# Side-chain requirements at a nanobody interface with a urease accessory protein

The target was a urease accessory protein from Nitrososphaerota, or possibly one domain of it: MLEVNFPVGNIFLDKEFDDLKNGNFERLKISRIKLEKRILRRKTDRGTDVGLKLDPRVTLRNGDVFEKDDKKIVLEQLPEKVISVRLKTKNMTDVMVLLGHIIGNRHRPISIQREEILFPIQADSEKEIFSKLFSNIITHIEMTIKEQVFYPTSGADLHEH

The starting binder was a 123-residue nanobody (VHH): QVQLQESGGGLVQAGGSLRLSCTASGRTSNIRAMGWFRQAPGKDREFVAAIKWKSGTTDNAGSVKGRFTISRDNAKNTVYLQMNSLKPEDTAVYYCAAGKTLRVTDESFYDYWGQGTQVTVSS

Folding the sequences together gives this model.
Amino acid sequence: MLEVNFPVGNIFLDKEFDDLKNGNFERLKISRIKLEKRILRRKTDRGTDVGLKLDPRVTLRNGDVFEKDDKKIVLEQLPEKVISVRLKTKNMTDVMVLLGHIIGNRHRPISIQREEILFPIQADSEKEIFSKLFSNIITHIEMTIKEQVFYPTSGADLHEH
Amino acid sequence: QVQLQESGGGLVQAGGSLRLSCTASGRTSNIRAMGWFRQAPGKDREFVAAIKWKSGTTDNAGSVKGRFTISRDNAKNTVYLQMNSLKPEDTAVYYCAAGKTLRVTDESFYDYWGQGTQVTVSS
Repeated sequence: MLEVNFPVGNIFLDKEFDDLKNGNFERLKISRIKLEKRILRRKTDRGTDVGLKLDPRVTLRNGDVFEKDDKKIVLEQLPEKVISVRLKTKNMTDVMVLLGHIIGNRHRPISIQREEILFPIQADSEKEIFSKLFSNIITHIEMTIKEQVFYPTSGADLHEH
Repeated sequence: QVQLQESGGGLVQAGGSLRLSCTASGRTSNIRAMGWFRQAPGKDREFVAAIKWKSGTTDNAGSVKGRFTISRDNAKNTVYLQMNSLKPEDTAVYYCAAGKTLRVTDESFYDYWGQGTQVTVSS
């Protein structure tokens, strides 16, 4: 088992990894929910048995690079089902507040992008459930199901704007 | 084991310039980034600037952007901080740091630290 404790960098943030796909690297595929774990054991796409025992300072992110014993391992966050909620018109503050309240009551993280809110679901049938929960505002929104890598928006991200 | 030696601190009038140097010695082969932090009296230590060793990519705190420039001399294992248009609020002890990761703005990811050099900017 190859044990790693912290990433040395990130494939999306650090130019020194721009050539990594031309080199010898391995993919460690992990769901978003498992990224919160501090201890994990997984095999890479090449069969390497990897033990993650994370330093307390570390939160895993999609694209994190680990290096040990001449191996380069890239963390790959799995896509998941999300509902995309788009506002049909701009400047609908009341609708945005209600959306956030309803989704928050279901303990779902959200991703906020311009006139779109995304949140993860487990099954397509949840679209009908949320359509009923949004019934008072349903004429102001458009809902679709997508599969994508989901990045929750945090309070820190909002302050940076 | 890495040792960091700062130099170039001192007293300067507002609007002036100083150039800090930091030389790394010892087992430097796994150093991925070097940077500068500063601590004013009564304040927490804060990030100033960093350079990623292999790529040469730099990062500057917003408060010093456009005034301070970090650079390197790989042959001498030395980083420089050119500080221009200095203000009294730049007065602090400036620390050189080196780390094994590319997480350059978080002081907790720096493994090695210099003793610091005083910079004083008078009005």

Residues are numbered sequentially along each chain, not by an antibody scheme. All structures and effects on binding were computed, and are plausible estimates rather than measurements.

The site combined a nonpolar stretch (target Phe6, Val8 and Gly9, with Phe17 nearby), several acidic residues (Asp14, Glu16, Asp64 and Glu67) and a loop bearing Arg57. The binder initially met it with Arg32 in CDR1, Lys52 and Lys54 in CDR2, and residues 101–103, 108 and 109 in CDR3. Each variant was made from and compared with the reference, the best design up to that point.

## CDR3 and CDR1 around target Val8

The p.Leu102His variant's predicted affinity decreased sharply. Binder Leu102 had formed a main-chain hydrogen bond with target Val8 and rested against Gly9, Asp14, Glu16 and Phe17. With histidine, the complex could not be modelled reliably. A flat, polar ring was presumably a poor substitute for leucine's branched hydrocarbon.

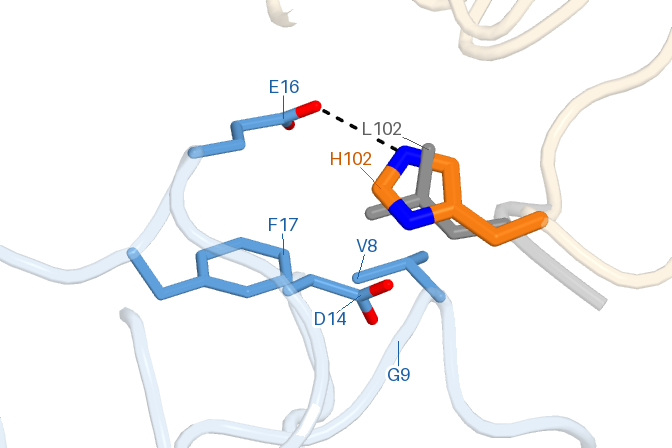
The p.Leu102His edit, with the old side chain gray, the new one orange, and target Val8, Gly9, Asp14, Glu16 and Phe17 blue. Throughout, dashed lines are the polar contacts of just the one model drawn; some don't hold up in repeat predictions, and the text doesn't count them.

With p.Arg32Glu, binding was expected to decrease relative to the reference. Binder Arg32 had lain against target Val8 and formed salt bridges with Glu16 and Glu67. The variant had no dependable placement, consistent with repulsion between the new carboxylate and those two acids.

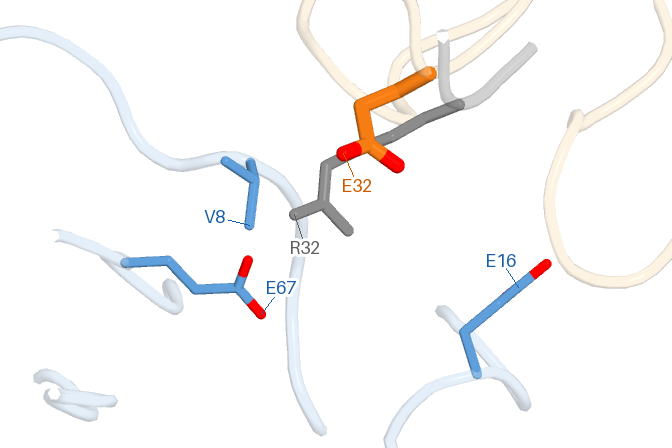
The p.Arg32Glu edit beside target Val8, Glu16 and Glu67.

Given p.Leu102Asp, modelled binding dropped steeply. No trustworthy complex emerged. Aspartate probably both gave up leucine's nonpolar packing and brought negative charge close to target Asp14 and Glu16.

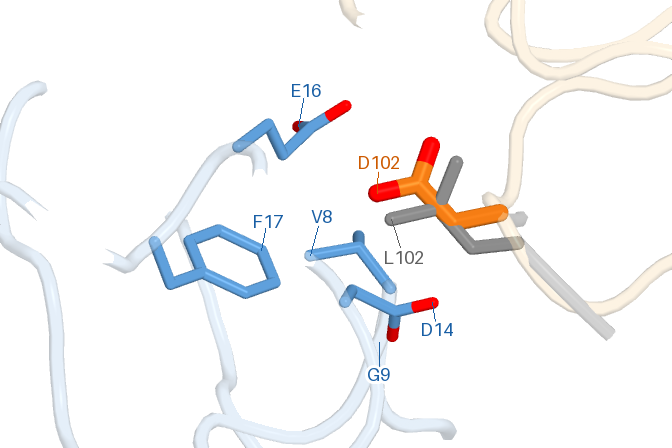
The p.Leu102Asp variant laid onto the reference pose, with target Val8, Gly9, Asp14, Glu16 and Phe17.

The p.Leu102Val variant was predicted to bind less tightly than the reference. Valine kept the main-chain bond to target Val8 and the contacts with Asp14 and Glu16, but no longer reached Gly9 or Phe17. Binder Arg32 lost its bridge to target Glu16, although CDR2 gained contacts with target Glu16 and Asp19. Valine appeared to have suitable chemistry but too little reach.

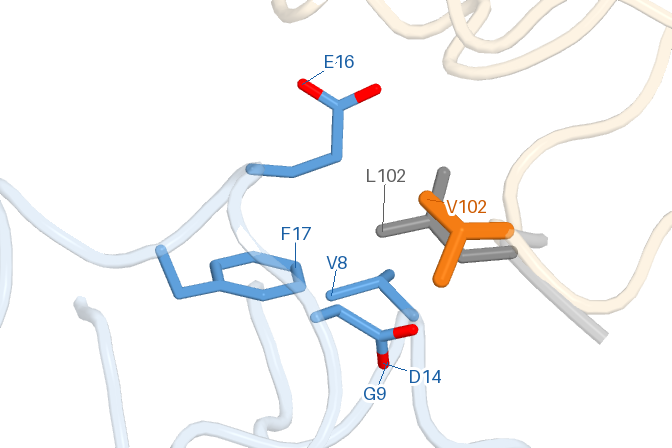
The p.Leu102Val edit among target Val8, Gly9, Asp14, Glu16 and Phe17.

After p.Arg32Lys with p.Leu102His, predicted binding was greatly reduced. The binder could not be placed with confidence, although lysine preserved the positive charge that had faced target Glu16 and Glu67. Histidine alone had already produced a large loss, so the effect of lysine remained unknown.

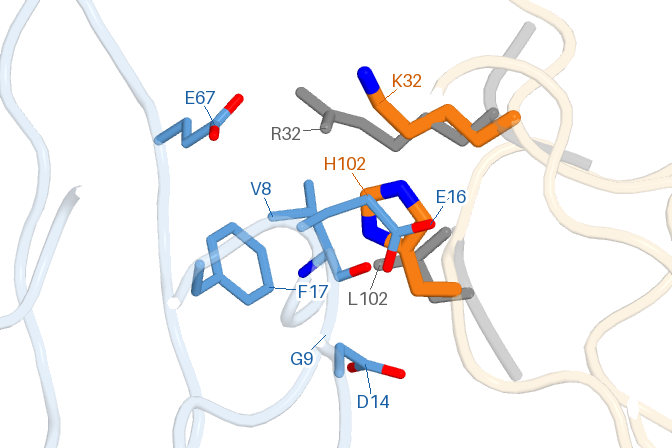
The p.Leu102His and p.Arg32Lys edits with target Val8, Gly9, Asp14, Glu16, Phe17 and Glu67.

The p.Leu102Lys variant's computed affinity decreased markedly. Lysine might have paired with target Asp14 or Glu16, yet no reliable arrangement was found. Since both charges fared badly, the space occupied by leucine seemed to favor a nonpolar group despite its acidic neighbors.

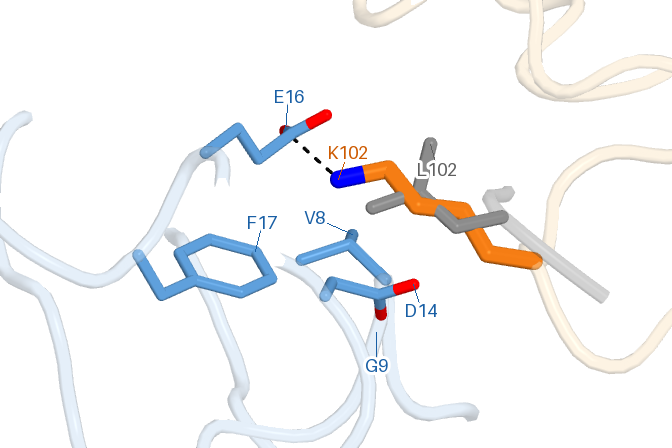
The p.Leu102Lys edit among target Val8, Gly9, Asp14, Glu16 and Phe17.

## CDR3 at the target's Arg57 loop

With p.Lys100Asn and p.Ser108Asn, binding was expected to decrease. Binder position 100 only grazed target Val8 with either side chain, while position 108 exchanged a backbone hydrogen bond to target Arg57 for packing. Despite some new contacts elsewhere, binder Thr101 left target Phe6 and Val8, and binder Arg32 lost its bridge to Glu16. Neither edit could be singled out.

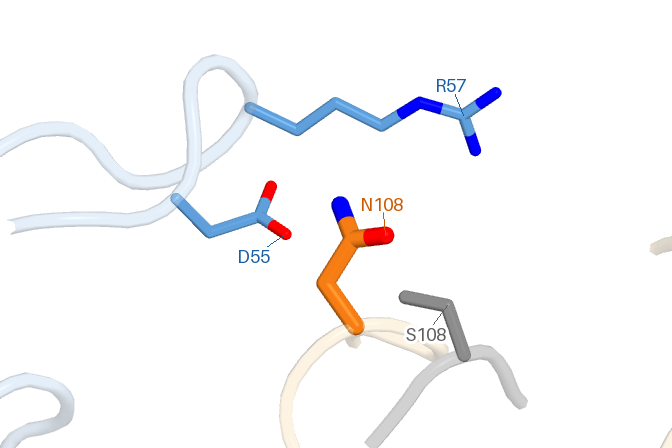
The p.Ser108Asn edit near target Asp55 and Arg57.

Given p.Phe109Trp, modelled binding rose. Binder Phe109 had touched only target Arg57, whereas tryptophan also reached Phe6 and Val58. The larger ring plausibly linked the loop to the neighboring nonpolar surface. This variant replaced the starting design as the reference.

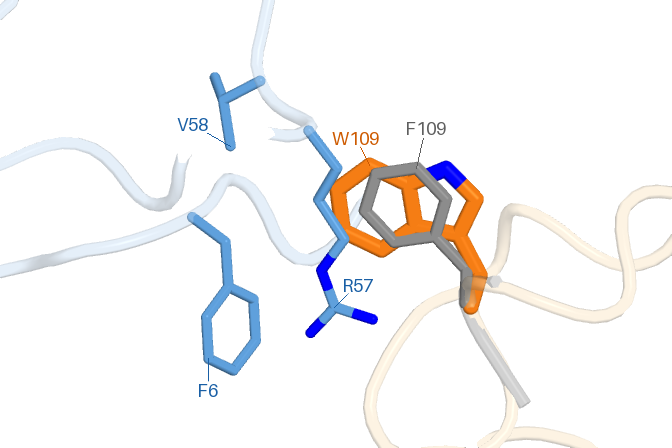
The p.Phe109Trp edit with target Phe6, Arg57 and Val58.

## The polar margins of the site

The variant combining p.Arg32Tyr and p.Arg103Glu was predicted to bind about as well as the reference. Tyrosine stayed against target Val8 but replaced two salt bridges with a hydrogen bond to Glu67. At binder position 103, glutamate turned a like-charge approach to target Arg61 into a salt bridge. A loss and a gain may have cancelled, but the edits were not tested separately, and neither was kept.

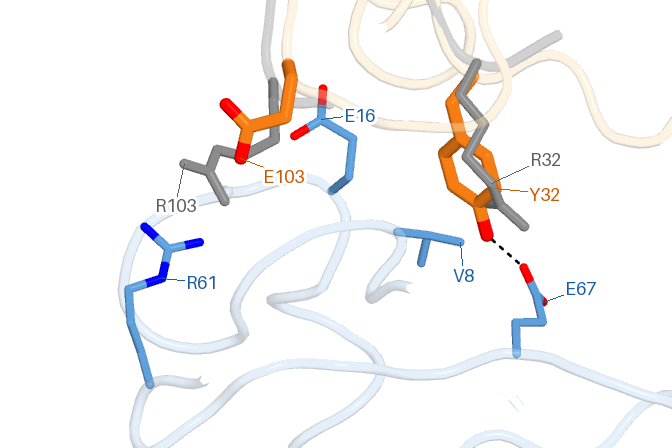
The p.Arg32Tyr and p.Arg103Glu edits with target Val8, Glu16, Arg61 and Glu67.

After p.Thr57Gln with p.Thr105Leu, predicted binding improved. In CDR2, Thr57 had scarcely reached target Lys15; the longer glutamine lay against it and hydrogen-bonded to the backbones of Leu13 and Lys15. Binder Ser55 also gained contact with Lys15, and binder Thr101 bonded to the backbones of target Pro7 and Val8. CDR3 position 105 made no stable contact before or after. Glutamine thus offered the more visible explanation, although its contribution was not isolated. Both edits entered the reference.

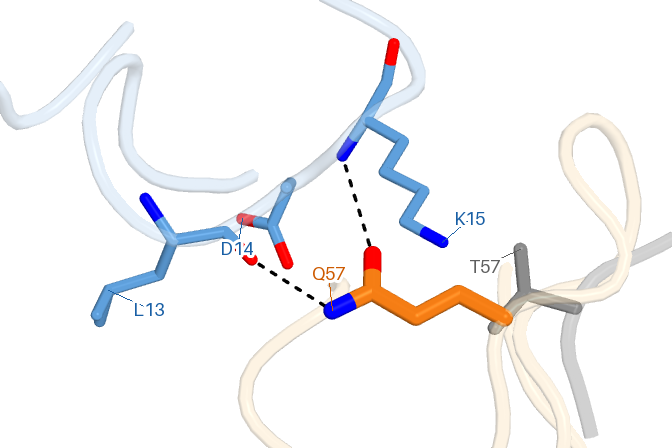
The p.Thr57Gln edit beside target Leu13, Asp14 and Lys15.

The p.Arg32Gly variant's predicted affinity decreased sharply. Removing the side chain abolished the packing against target Val8 and the bridges to Glu16 and Glu67. Binder Gln57 and Thr101 also lost hydrogen bonds to the target backbone, suggesting that the arginine helped seat the other loops.

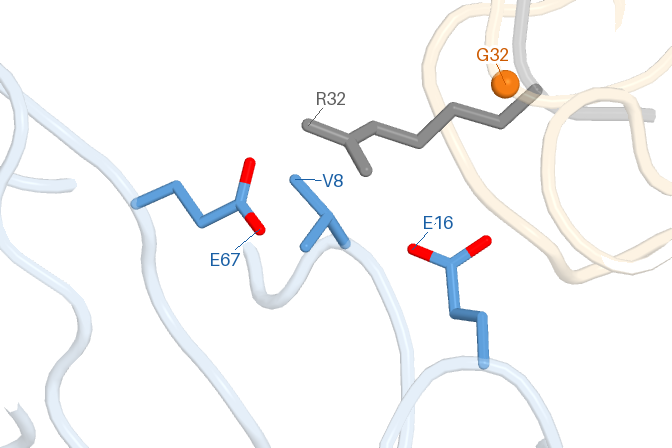
The p.Arg32Gly edit beside target Val8, Glu16 and Glu67.

With p.Arg32Asn, binding was expected to decrease relative to the reference. Short and neutral, asparagine only brushed target Val8 and Glu67, and binder Gln57 and Thr101 again lost hydrogen bonds. The remaining contact may explain why the penalty was smaller than with glycine.

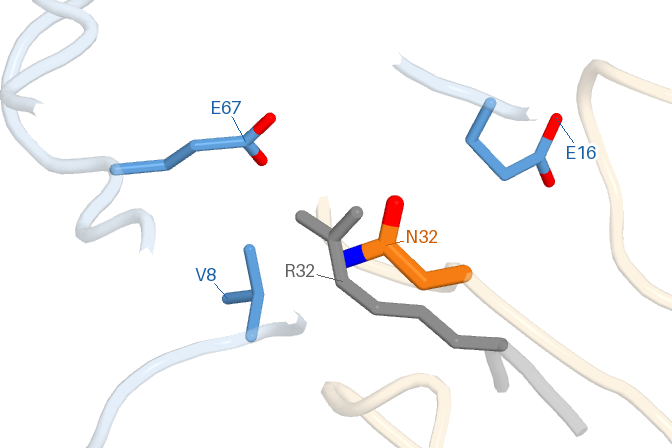
The p.Arg32Asn edit beside target Val8, Glu16 and Glu67.

## The central CDR3 segment and its flanks

Given p.Leu102Phe and p.Ser108Lys, modelled binding dropped steeply. Phenylalanine kept the main-chain bond to target Val8 and touched Glu16 and Phe17, but lost leucine's packing against Val8, Gly9 and Asp14. Binder Arg32 also lost its bridge to Glu16. Lysine retained the backbone bond to target Arg57 while lying against that positively charged residue. Ring shape, charge repulsion or both could have been responsible.

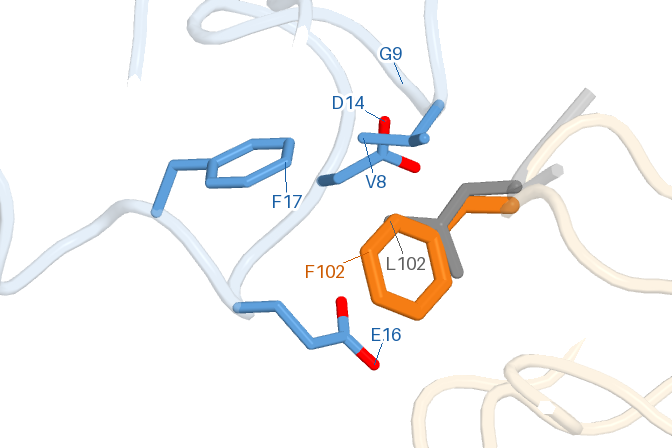
The p.Leu102Phe edit among target Val8, Gly9, Asp14, Glu16 and Phe17.

The variant carrying p.Ser55Gly and p.Ser108Ala was predicted to bind less tightly than the reference. In CDR2, glycine gave up serine's contacts with target Lys15 and Glu16, whereas binder Ala108 preserved the backbone bond to target Arg57. Binder Thr101 and Arg103 lost hydrogen bonds to the target backbone. The contacts pointed toward position 55, although this pair alone could not establish that.

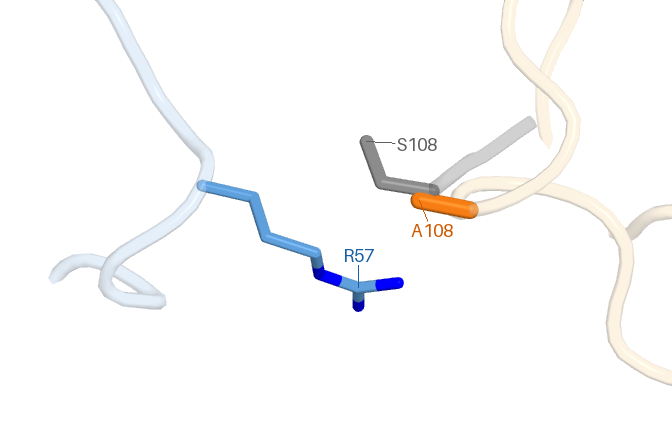
The p.Ser108Ala edit beside target Arg57.

After p.Thr101Asp, predicted binding was greatly reduced. Binder Thr101 had rested on target Phe6 and Val8 and hydrogen-bonded to the backbones of Pro7 and Val8. The variant gave no reliable complex, possibly because aspartate lacks threonine's methyl group and hydroxyl donor, and its charge is costly to bury.

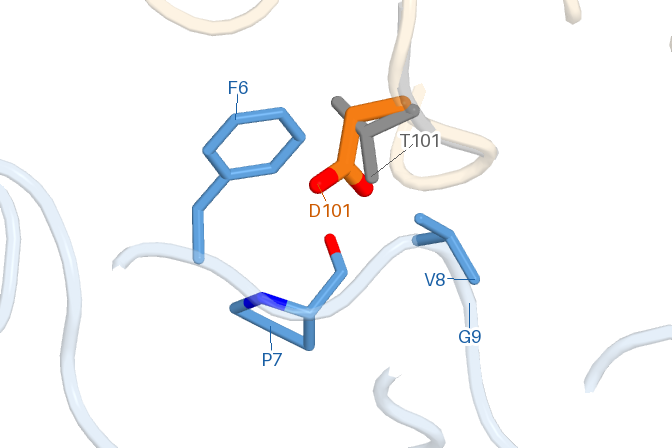
The p.Thr101Asp variant laid onto the reference pose, with target Phe6, Pro7, Val8 and Gly9.

The p.Arg103Trp variant's computed affinity increased. Arginine had touched target Pro7, bonded to the Thr59 backbone and bridged to Asp64, but sat near the like charge of Arg61. Tryptophan instead lay along target Pro7, Val8, Gly9 and Asn10 and hydrogen-bonded to the Pro7 backbone. Binder Thr101 lost its hydrogen bonds, and binder Asp111 lost a salt bridge with target Arg57. Broader packing and relief of repulsion apparently outweighed these losses, and the edit joined the reference.

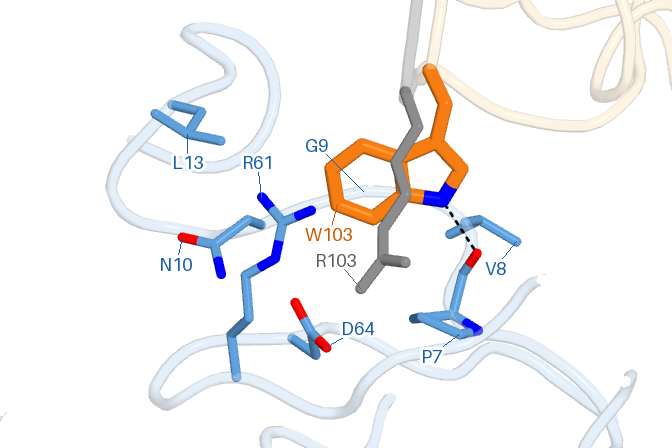
The p.Arg103Trp edit with target Pro7, Val8, Gly9, Asn10, Leu13, Arg61 and Asp64.

With p.Leu102Gly, binding was expected to fall far below that of the reference. The main-chain bond to target Val8 survived, but all of leucine's packing disappeared, and binder Trp103 also lost contact with Val8. A new salt bridge from binder Lys54 to target Glu16 did not appear to compensate for the missing side chain.

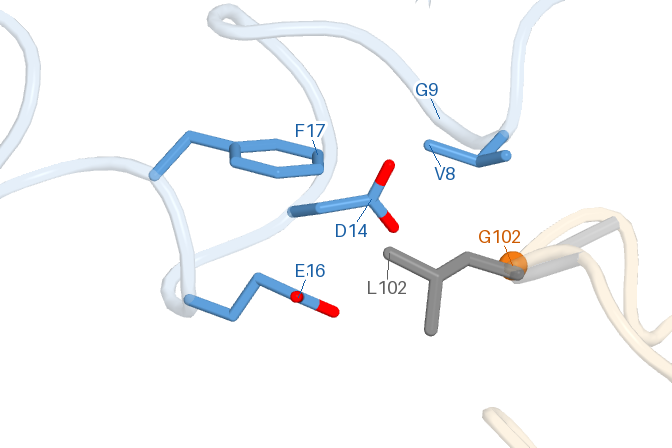
The p.Leu102Gly edit among target Val8, Gly9, Asp14, Glu16 and Phe17.

Given p.Ser108Ala alone, modelled binding stayed about level, and the edit was not kept. The backbone bond to target Arg57 persisted without the serine hydroxyl. This suggested that p.Ser55Gly had caused the earlier paired loss, although the reference had since changed.

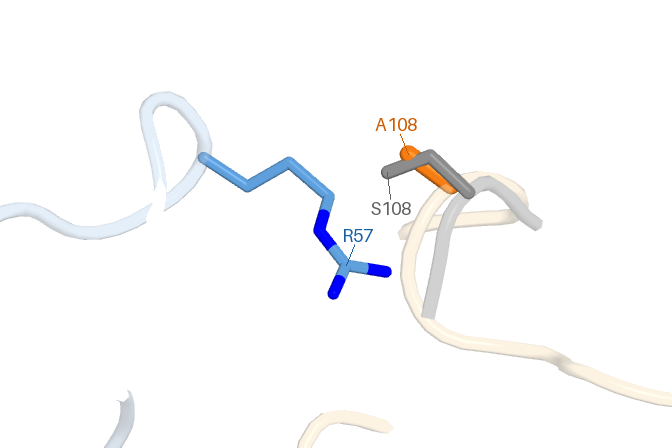
The p.Ser108Ala edit with target Arg57.

## The interface as a whole

The best design carried p.Thr57Gln, p.Arg103Trp, p.Thr105Leu and p.Phe109Trp. Its interface was modelled with confidence, and it was predicted to bind far better than the starting nanobody.

Its sequence was: QVQLQESGGGLVQAGGSLRLSCTASGRTSNIRAMGWFRQAPGKDREFVAAIKWKSGQTDNAGSVKGRFTISRDNAKNTVYLQMNSLKPEDTAVYYCAAGKTLWVLDESWYDYWGQGTQVTVSS

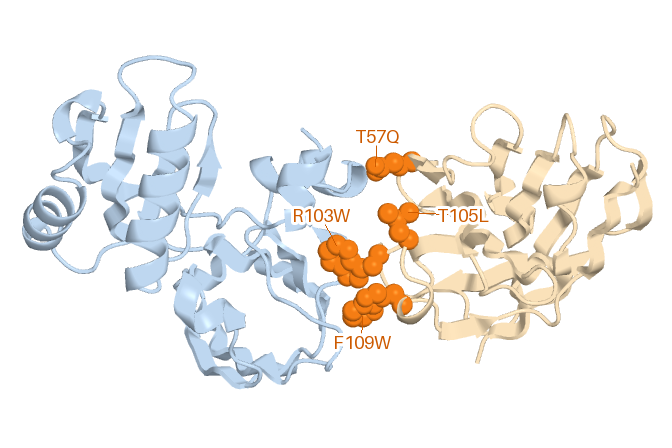
The final complex, with the target pale blue, the binder pale orange and the side chains that differ from the start as orange spheres.

The predictions favored a binder that covered the target's Val8 strand with closely fitting, uncharged side chains. At binder position 102 this meant leucine, which supplied packing in addition to a main-chain hydrogen bond. Threonine at 101 and tryptophan at 103 extended that contact, and tryptophan at 109 connected it to the target's Arg57 loop.

Around this center, the predictions favored arginine at binder position 32, long and positive enough to reach target Glu16 and Glu67; tyrosine was tolerated in its one test, alongside p.Arg103Glu. In CDR2 they supported serine at 55 and glutamine at 57, both judged from paired edits, the latter with leucine at 105. Binder Lys52 and Lys54 contacted target Asp14 and Glu16 but were never varied, and position 108 accepted serine or alanine.

The changes to avoid, on these predictions, were a shorter, charged or ring-bearing side chain at binder position 102, aspartate at 101, and a short or acidic residue at 32. A nearby opposite charge was not a sufficient guide: lysine at 102 fared poorly beside two target acids, while tryptophan at 103 was preferred to a salt-bridging arginine.